The binder covered a face of an Smr domain-containing protein where an exposed strand edge runs between helices, with loops at its rim. The starting design, a 71-residue minibinder, set two helices against this face and laid its C-terminal segment along the strand. Nothing here was measured: every structure and outcome came from computational prediction.

Target sequence: MASKPRFIMCTCTGECPGFKNVNFWKLLNFVRNELDVEYAVIHPQLCVDDGERFLEDLLRPEVKLVIGACDPRMQKKMLRDAFEKKGIAFEDAVVALDLRNMTTEEAMAKVKEAMDGTRNE

Starting binder: NELEEVADELQKKIDSKDEKALKKLKKKGMKILYRKAKKGEDVDDKILVRVLKLLRKASGGHSFGIILKPN

The two are predicted to dock like this:
């Protein structure tokens, strides 16, 4: 049986207006308690040195990450180096979700859809 | 508010560069967040983001992250 996916919520410093209608704490608790995940993470900014070091410490080759943040293309661009250092292709390890410009309930549904999709792979 | 008090103290010790106090306050802030998650207590998003940013700064460039397991 494959390992349970892990959810990571990046708040993007809290300065992004796209998250104004998302309650991060409620989303985080929904995912960790209602969805079949190993755990959920909240982090203020993954795309800087300490965020990258956090990812390097967390990464394992056979564990899928669902990352809720900004534009998936930007996530890939900004985070790929941390994954490459561990010998992991970003595309293989991450389901990147753009959770901007949605409500808490919409974000919950999007994460659930992504979690259901990882089971079908 | 318990988290706001920790945030205020963290800000003061970051400004004064008191590394020993920062390590202590970081542990306190993380314990409060973990307790609130375990007990199902609400955390206001603005307070949450402020605390996360200050805890990150208090980590001094070391790896930082809040990991919550299912209840």
């Amino acid at each position: 049986m494959a390992s349970k996916p892990r959810f990571i919520m990046c708040t993007c410093t809290g300065e992004c207006p796209g998250f104004k209608n998302v309650n991060f704490w409620k989303l985080l608790n929904f995912v960790r308690n209602e969805l079949d995940v190993e755990y959920a993470v909240i982090h203020p900014q993954l795309c800087v040195d300490d965020g990258e070091r956090f990812l390097e410490d967390l990464l394992r080759p056979e564990v899928k990450l669902v990352i809720g943040a900004c534009d998936p293309r930007m996530q890939k661009k900004m985070l790929r180096d941390a994954f490459e250092k561990k010998g992991i292709a970003f595309e293989d390890a991450v389901v990147a979700l753009d959770l901007r410009n949605m409500t808490t309930e919409e974000a919950m549904a999007k994460v659930k859809e992504a979690m259901d999709g990882t089971r079908n792979e | 508010n318990e988290l706001e008090e920790v945030a205020d103290e963290l800000q003061k010790k970051i400004d004064s560069k008191d590394e020993k106090a920062l390590k202590k306050l970081k542990k306190k802030g993380m314990k409060i967040l973990y307790r609130k998650a375990k007990k199902g207590e609400d955390v206001d998003d603005k307070i949450l983001v402020r605390v996360l940013k200050l805890l990150r700064k208090a980590s001094g460039g070391h790896s930082f992250g809040i990991i919550l397991k299912p209840n």

In the starting model, the binder's second and third helices gathered around target Trp25, its short strand paired with target Ala40 and Ile42, and the loop before that strand passed target Asp50, Arg53 and Asp57. Each trial altered binder residues in the running best, and only changes that improved on it were carried forward.

Trial 1 made Asp45→Gln in the third helix, where the aspartate lay against target Asn23 and Phe24 and hydrogen-bonded to the Phe24 backbone. The result was a predicted gain, and Gln45 was kept. Glutamine preserved those contacts and added a hydrogen bond to the backbone of target Val22, probably because its longer side chain ends in an amide that can donate as well as accept.

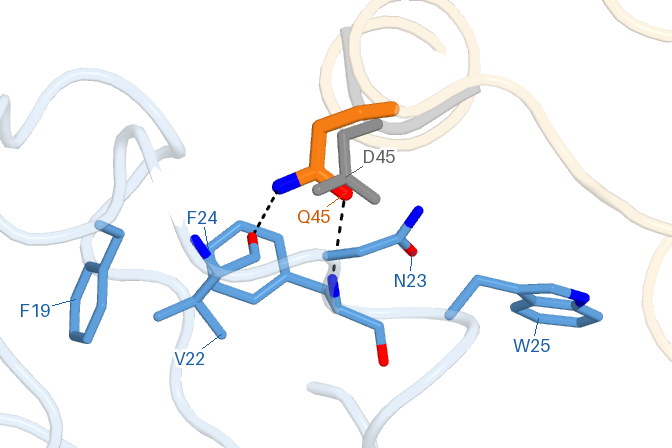
Asp45→Gln beside target Val22, Asn23 and Phe24, with the old side chain gray, the new one orange and target residues blue. Here and below, any dashes link polar atoms that lie close in one sampled model; the text goes by what most predictions agree on, which may be fewer bonds.

Trial 2 tested His62→Lys at a loop position that only grazed target Asp50 and Arg53. Predicted binding was essentially unchanged, so histidine stayed. Lysine was just as loosely engaged, and its charge apparently found no partner.

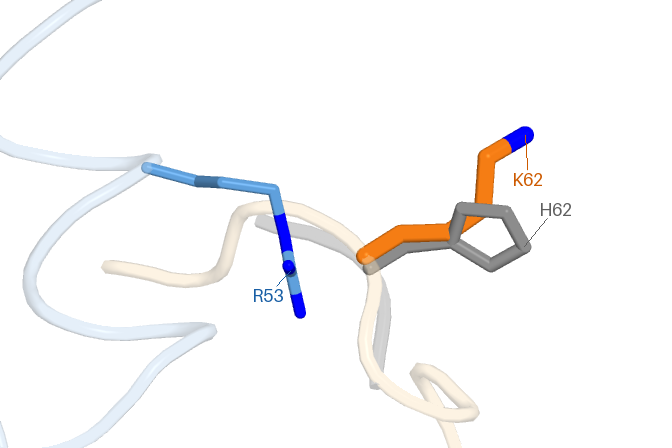
His62→Lys near target Arg53.

Trial 3 combined Lys53→Arg + Arg56→Glu + Ile66→Val. In the third helix, Lys53 had formed a salt bridge with target Glu15, and Arg56 with target Asp50 while also contacting Pro44 and Gln45; Ile66 paired with target Ile42. The modelled interaction held about level, and nothing was kept. Arg53 of the binder rested on target Thr13, Glu56 sat near the like charge of Asp50, and Val66 maintained the pairing. These contacts do not explain why losing the salt bridges cost so little.

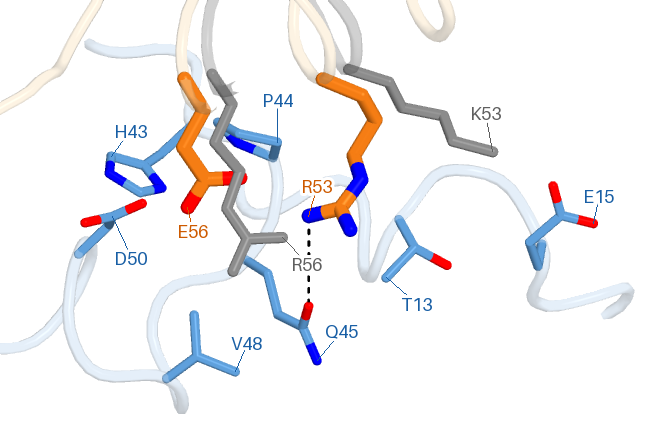
Arg56→Glu and Lys53→Arg among target Thr13, Glu15, Pro44 and Asp50.

Trial 4 introduced Leu33→His + Leu68→His + Pro70→Gln. Leu33 in the second helix and Leu68 in the strand both touched target Trp25, Leu68 also reached Leu28 and Arg32, and Pro70 in the tail leaned on Arg32. By the model, this variant was far less likely to bind, and it was dropped. It could not be placed reliably on the target. Polar histidines may have disrupted the hydrophobic cluster around Trp25, though no single change can be blamed.

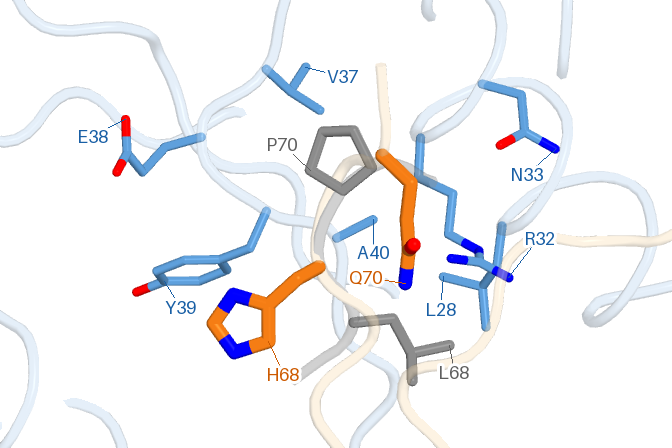
Leu68→His and Pro70→Gln with target Leu28, Arg32 and Ala40.

Trial 5 made Ser63→Tyr + Gly65→Ala + Leu68→Met. In the loop, Ser63 touched target Arg53 and hydrogen-bonded to Asp57, and Gly65 skimmed target Ile42, His43 and Phe54; Leu68 lay against Trp25, Leu28 and Arg32. The modelled interaction got stronger, and all three changes entered the running best. Tyr63 spread across target Asp50, Arg53, Phe54 and Asp57, still bonding to Asp57. Ala65 met His43 and Phe54, while Met68 retained Trp25, Leu28 and the Ala40 pairing. Fuller packing by the loop plausibly outweighed the contacts that binder Phe64 lost with target His43 and Pro44.

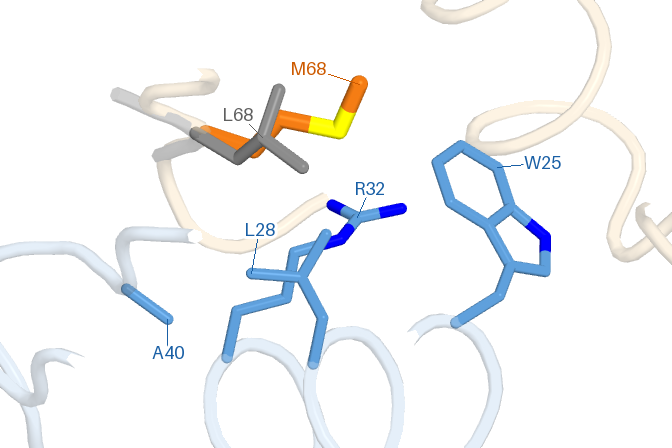
Leu68→Met among target Trp25, Leu28, Arg32 and Ala40.

Trial 6 tried Val43→Asp + Phe64→Tyr + Met68→Ile. Val43, in the loop between the helices, and Met68 both contacted target Trp25, whereas Phe64 now only brushed His43 and Pro44. A large predicted loss followed, and the set was discarded. Asp43 scarcely reached Trp25, Ile68 left it for Leu28 and Arg32, and Tyr64 remained peripheral. Stripping nonpolar cover from the tryptophan was the likely cost.

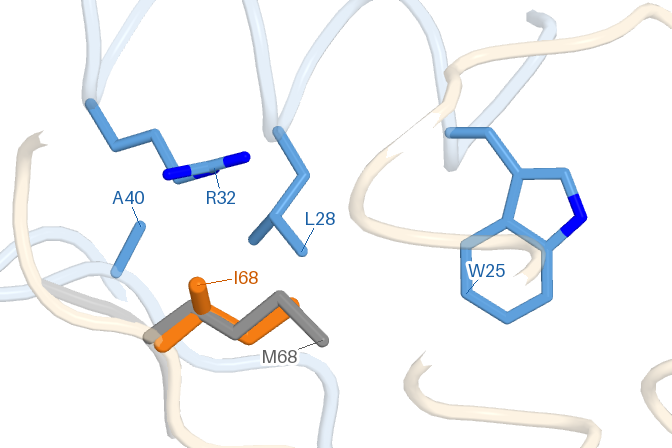
Met68→Ile with target Trp25, Leu28, Arg32 and Ala40.

Trial 7 was Pro70→Ser, replacing the ring that rested on target Arg32. It made no appreciable difference to predicted affinity, and proline remained. Serine hydrogen-bonded to the backbone of target Val37 and paired with Glu38, but binder Ala37 and Asn71 lost earlier bonds to Arg32, suggesting an even trade.

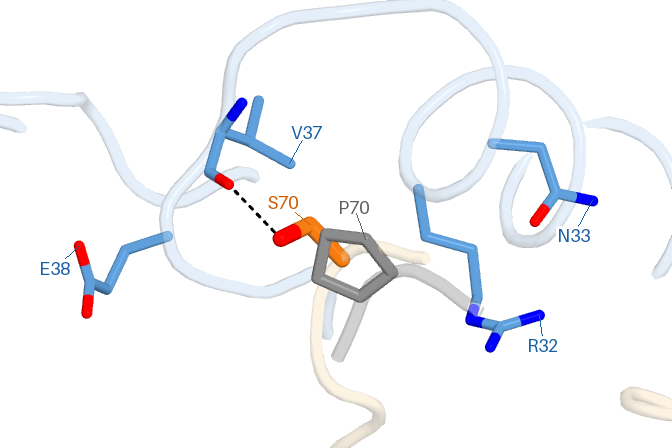
Pro70→Ser near target Arg32, Asn33, Val37 and Glu38.

Trial 8 brought together His62→Phe + Ile67→Gln + Pro70→Lys. The His62 backbone bonded to target Arg53, Ile67 in the strand covered target Tyr39 and Val41, and Pro70 touched Arg32. The combination was expected to reduce affinity sharply and was not kept. Phe62 lost the Arg53 bond, Gln67 held only Tyr39, and Lys70 found no lasting partner. Loss of nonpolar packing along the strand and tail may have contributed.

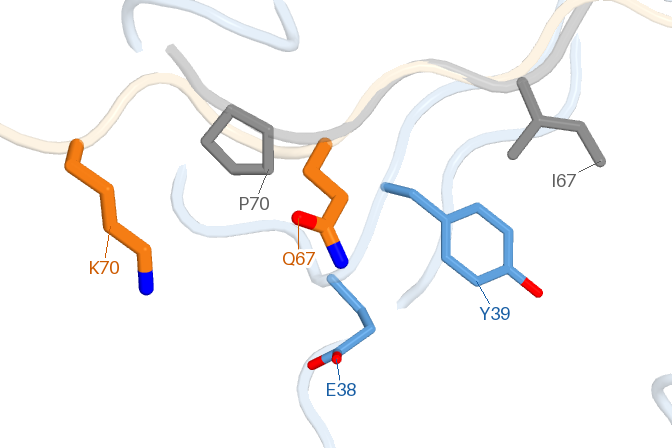
Ile67→Gln and Pro70→Lys near target Glu38 and Tyr39, with the old binder laid onto the new pose.

Trial 9 paired a new change with two reversions: Arg56→Gln + Tyr63→Ser + Met68→Leu. Arg56 had bridged to target Asp50, Tyr63 covered the helix from Asp50 to Asp57, and Met68 touched Trp25 and Leu28. The modelled interaction got weaker, leaving the running best in place. Gln56 offered Asp50 a neutral hydrogen bond, and Ser63 touched only Arg53. Since Leu68 preserved the packing and regained Arg32, the other two changes seemed the likelier causes.

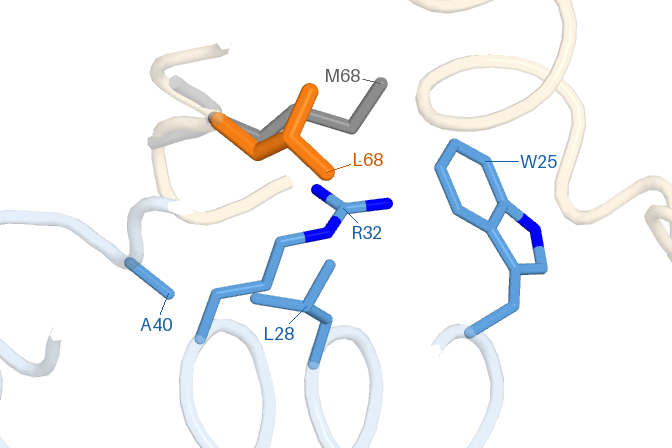
Met68→Leu beside target Trp25, Leu28, Arg32 and Ala40.

Trial 10 made Leu52→Ile + Gly61→His + His62→Lys. Leu52 in the third helix had only glancing contact with target Thr11 and Ile42, and both loop residues bonded through their backbones to target Arg53. The model rated this design more likely to bind, and it became the running best. Ile52 settled on target Pro44, His61 lost its bond, and Lys62 kept its own while adding a salt bridge to Asp57. Lysine alone had been neutral in trial 2, so either the since-altered loop positioned it better or the benefit came from the accompanying changes.

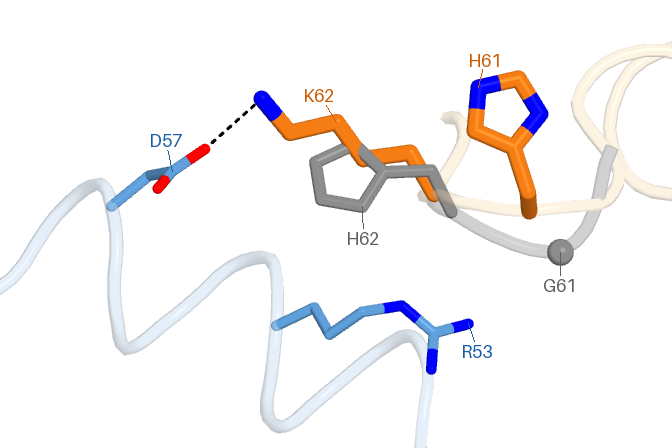
His62→Lys and Gly61→His with target Arg53 and Asp57.

Trial 11 tested Glu41→Ala + Gln45→Pro + Pro70→Leu. The backbone of loop residue Glu41 bonded to target Trp25, Gln45 to the Val22 and Phe24 backbones, and Pro70 lay on Arg32. The predicted loss was large, and none was retained. Those hydrogen bonds vanished, Pro45 sat against target Gly14 and Phe24, and Leu70 hardly met the target. Proline cannot donate a hydrogen bond and may also have shifted the helix, since binder Val49 lost its packing.

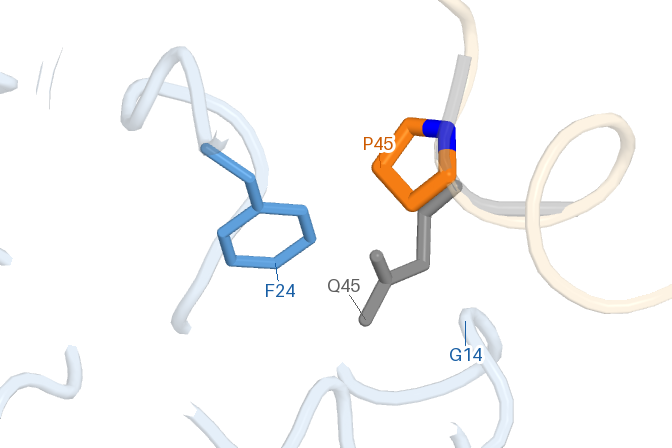
Gln45→Pro beside target Gly14 and Phe24, with the old binder superimposed on the new pose.

Trial 12 combined Glu41→Asp + Gly60→Ser + Ile66→Leu. Glu41 bonded to target Trp25, loop residue Gly60 had no stable contact, and Ile66 paired with and packed against target Ile42. These changes were expected to reduce affinity and were set aside. All three positions behaved much as before, although binder Arg56 lost its bond to target Gln45, and Ala65 its contact with His43. Leucine's weaker preference for strands might matter, but the contacts gave no clear explanation.

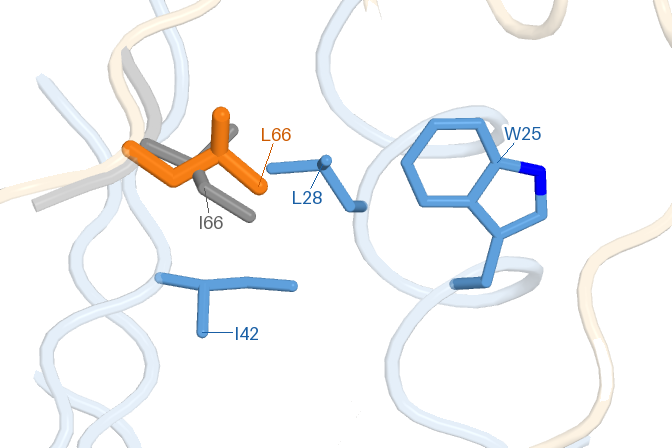
Ile66→Leu among target Trp25, Leu28 and Ile42.

Trial 13 introduced Ala37→Pro + Lys62→Gln + Lys69→Arg. Ala37 in the second helix touched target Trp25, its backbone and that of Lys69 bonded to Arg32, and Lys62 bridged to Asp57. The modelled interaction became much weaker, so the running best stood. Pro37 met Trp25 and Asn29 but lost the Arg32 bond, Gln62 lacked the salt bridge, and Arg69 added contact with target Tyr39. Binder Glu41 also released Trp25, consistent with proline distorting the helix and the following loop.

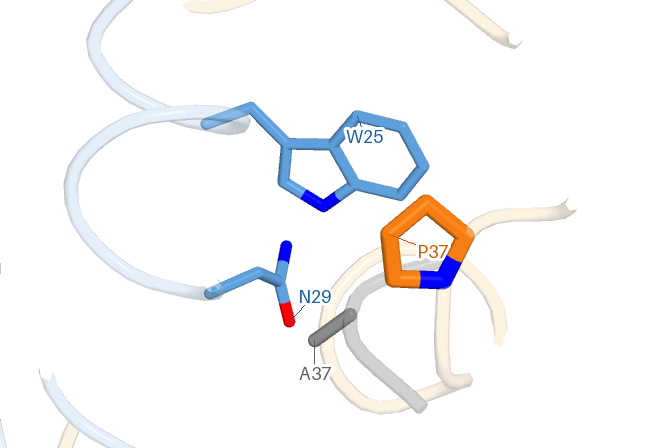
Ala37→Pro near target Trp25 and Asn29, with the old binder laid onto the new pose.

Trial 14 made Leu33→Pro + Leu48→Arg + Tyr63→Lys. The two helical leucines flanked target Trp25, and Tyr63 lay across Asp50, Arg53, Phe54 and Asp57. Binding became far less likely by the model, and the variant was discarded. With no dependable bound arrangement, its contacts were unknown. A proline within a helix, a charge in the hydrophobic cluster and loss of the aromatic ring could each have hurt.

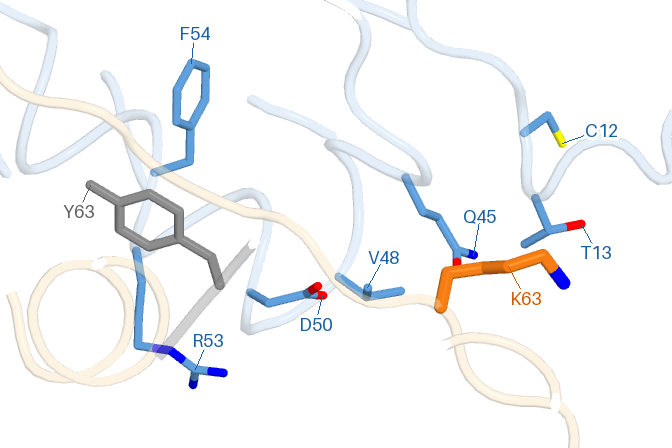
Tyr63→Lys near target Asp50, Arg53 and Phe54, with the variant laid onto the earlier design's pose.

Trial 15 isolated Arg56→Gln. The arginine touched target Pro44, hydrogen-bonded to target Gln45 and formed a salt bridge with Asp50. The outcome was a predicted loss, and arginine stayed. Glutamine lay against Pro44 and Asp50 without either polar link. Those links probably helped in this design, but trial 3 had tolerated glutamate here alongside other changes, so arginine's value seemed to depend on its surroundings.

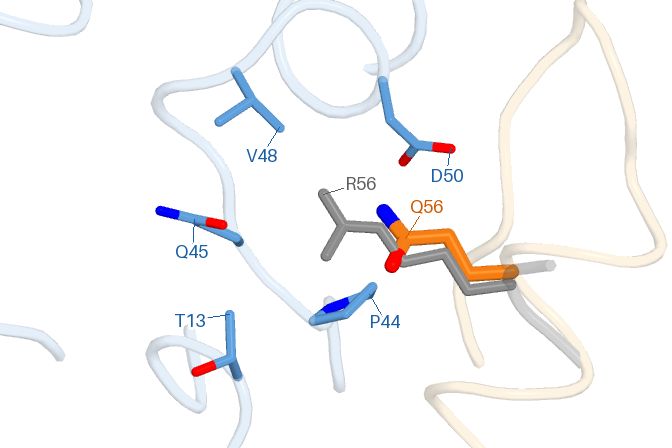
Arg56→Gln with target Pro44, Gln45 and Asp50.

Trial 16 tried Ala37→Arg + Gln45→Ile + Arg56→Leu. Ala37 had contacted target Trp25 and Arg32, Gln45 the Val22 and Phe24 backbones, and Arg56 target Pro44, Gln45 and Asp50. The set was expected to reduce affinity greatly and was not adopted. Arg37 approached the like charge of Arg32, Ile45 touched target Thr11, Gly14 and Phe24 without hydrogen bonds, and Leu56 disengaged. Binder Glu41 and Val43 also lost Trp25, so repulsion and missing polar links may together have unseated the helices.

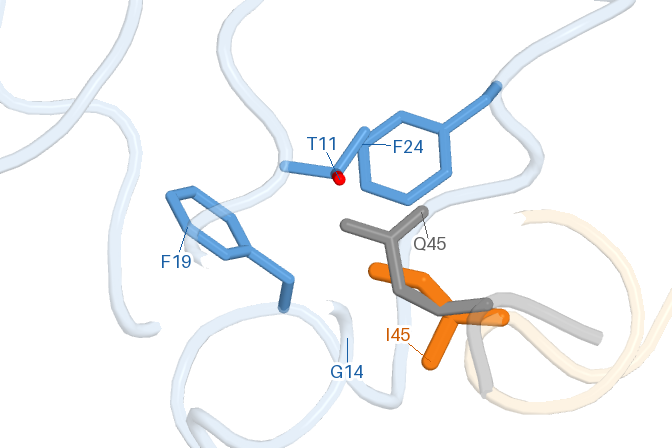
Gln45→Ile near target Thr11, Gly14 and Phe24, with the old binder superimposed on the new pose.

The best design overall came from trial 10 and carried Asp45→Gln + Leu52→Ile + Gly61→His + His62→Lys + Ser63→Tyr + Gly65→Ala + Leu68→Met. It represented a large predicted gain over the start, with a confidently modelled interface.

Final binder: NELEEVADELQKKIDSKDEKALKKLKKKGMKILYRKAKKGEDVDQKILVRVIKLLRKASGHKYFAIIMKPN

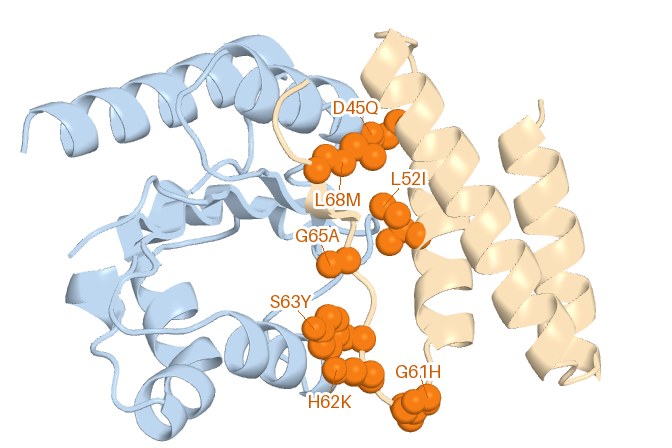
The whole final complex, with the target pale blue, the binder pale orange and side chains that differ from the start as orange spheres.

The predictions favored a nonpolar enclosure for target Trp25, built from binder Leu33, a small Ala37, Val43, Leu48 and methionine or leucine at 68. Beside it, they favored a strand paired with target Ala40 and Ile42, with a β-branched residue at 66 and a hydrophobic one at 67. Glutamine at binder position 45, bonding to the target backbone, was the only change to give a predicted gain on its own.

Around target Pro44 and the helix bearing Asp50 and Asp57, the model preferred binder Arg56 and Lys62 for salt bridges, Tyr63 for broad aromatic contact, and Ile52 and Ala65 for close packing, although all but Arg56 drew their support from grouped changes. Position 70 tolerated serine as well as proline. The features to avoid, also inferred from grouped changes, were prolines in the contacting helices, polar or charged replacements in the Trp25 enclosure, a positive charge at 37 facing target Arg32, and side chains at 45 that cannot hydrogen-bond.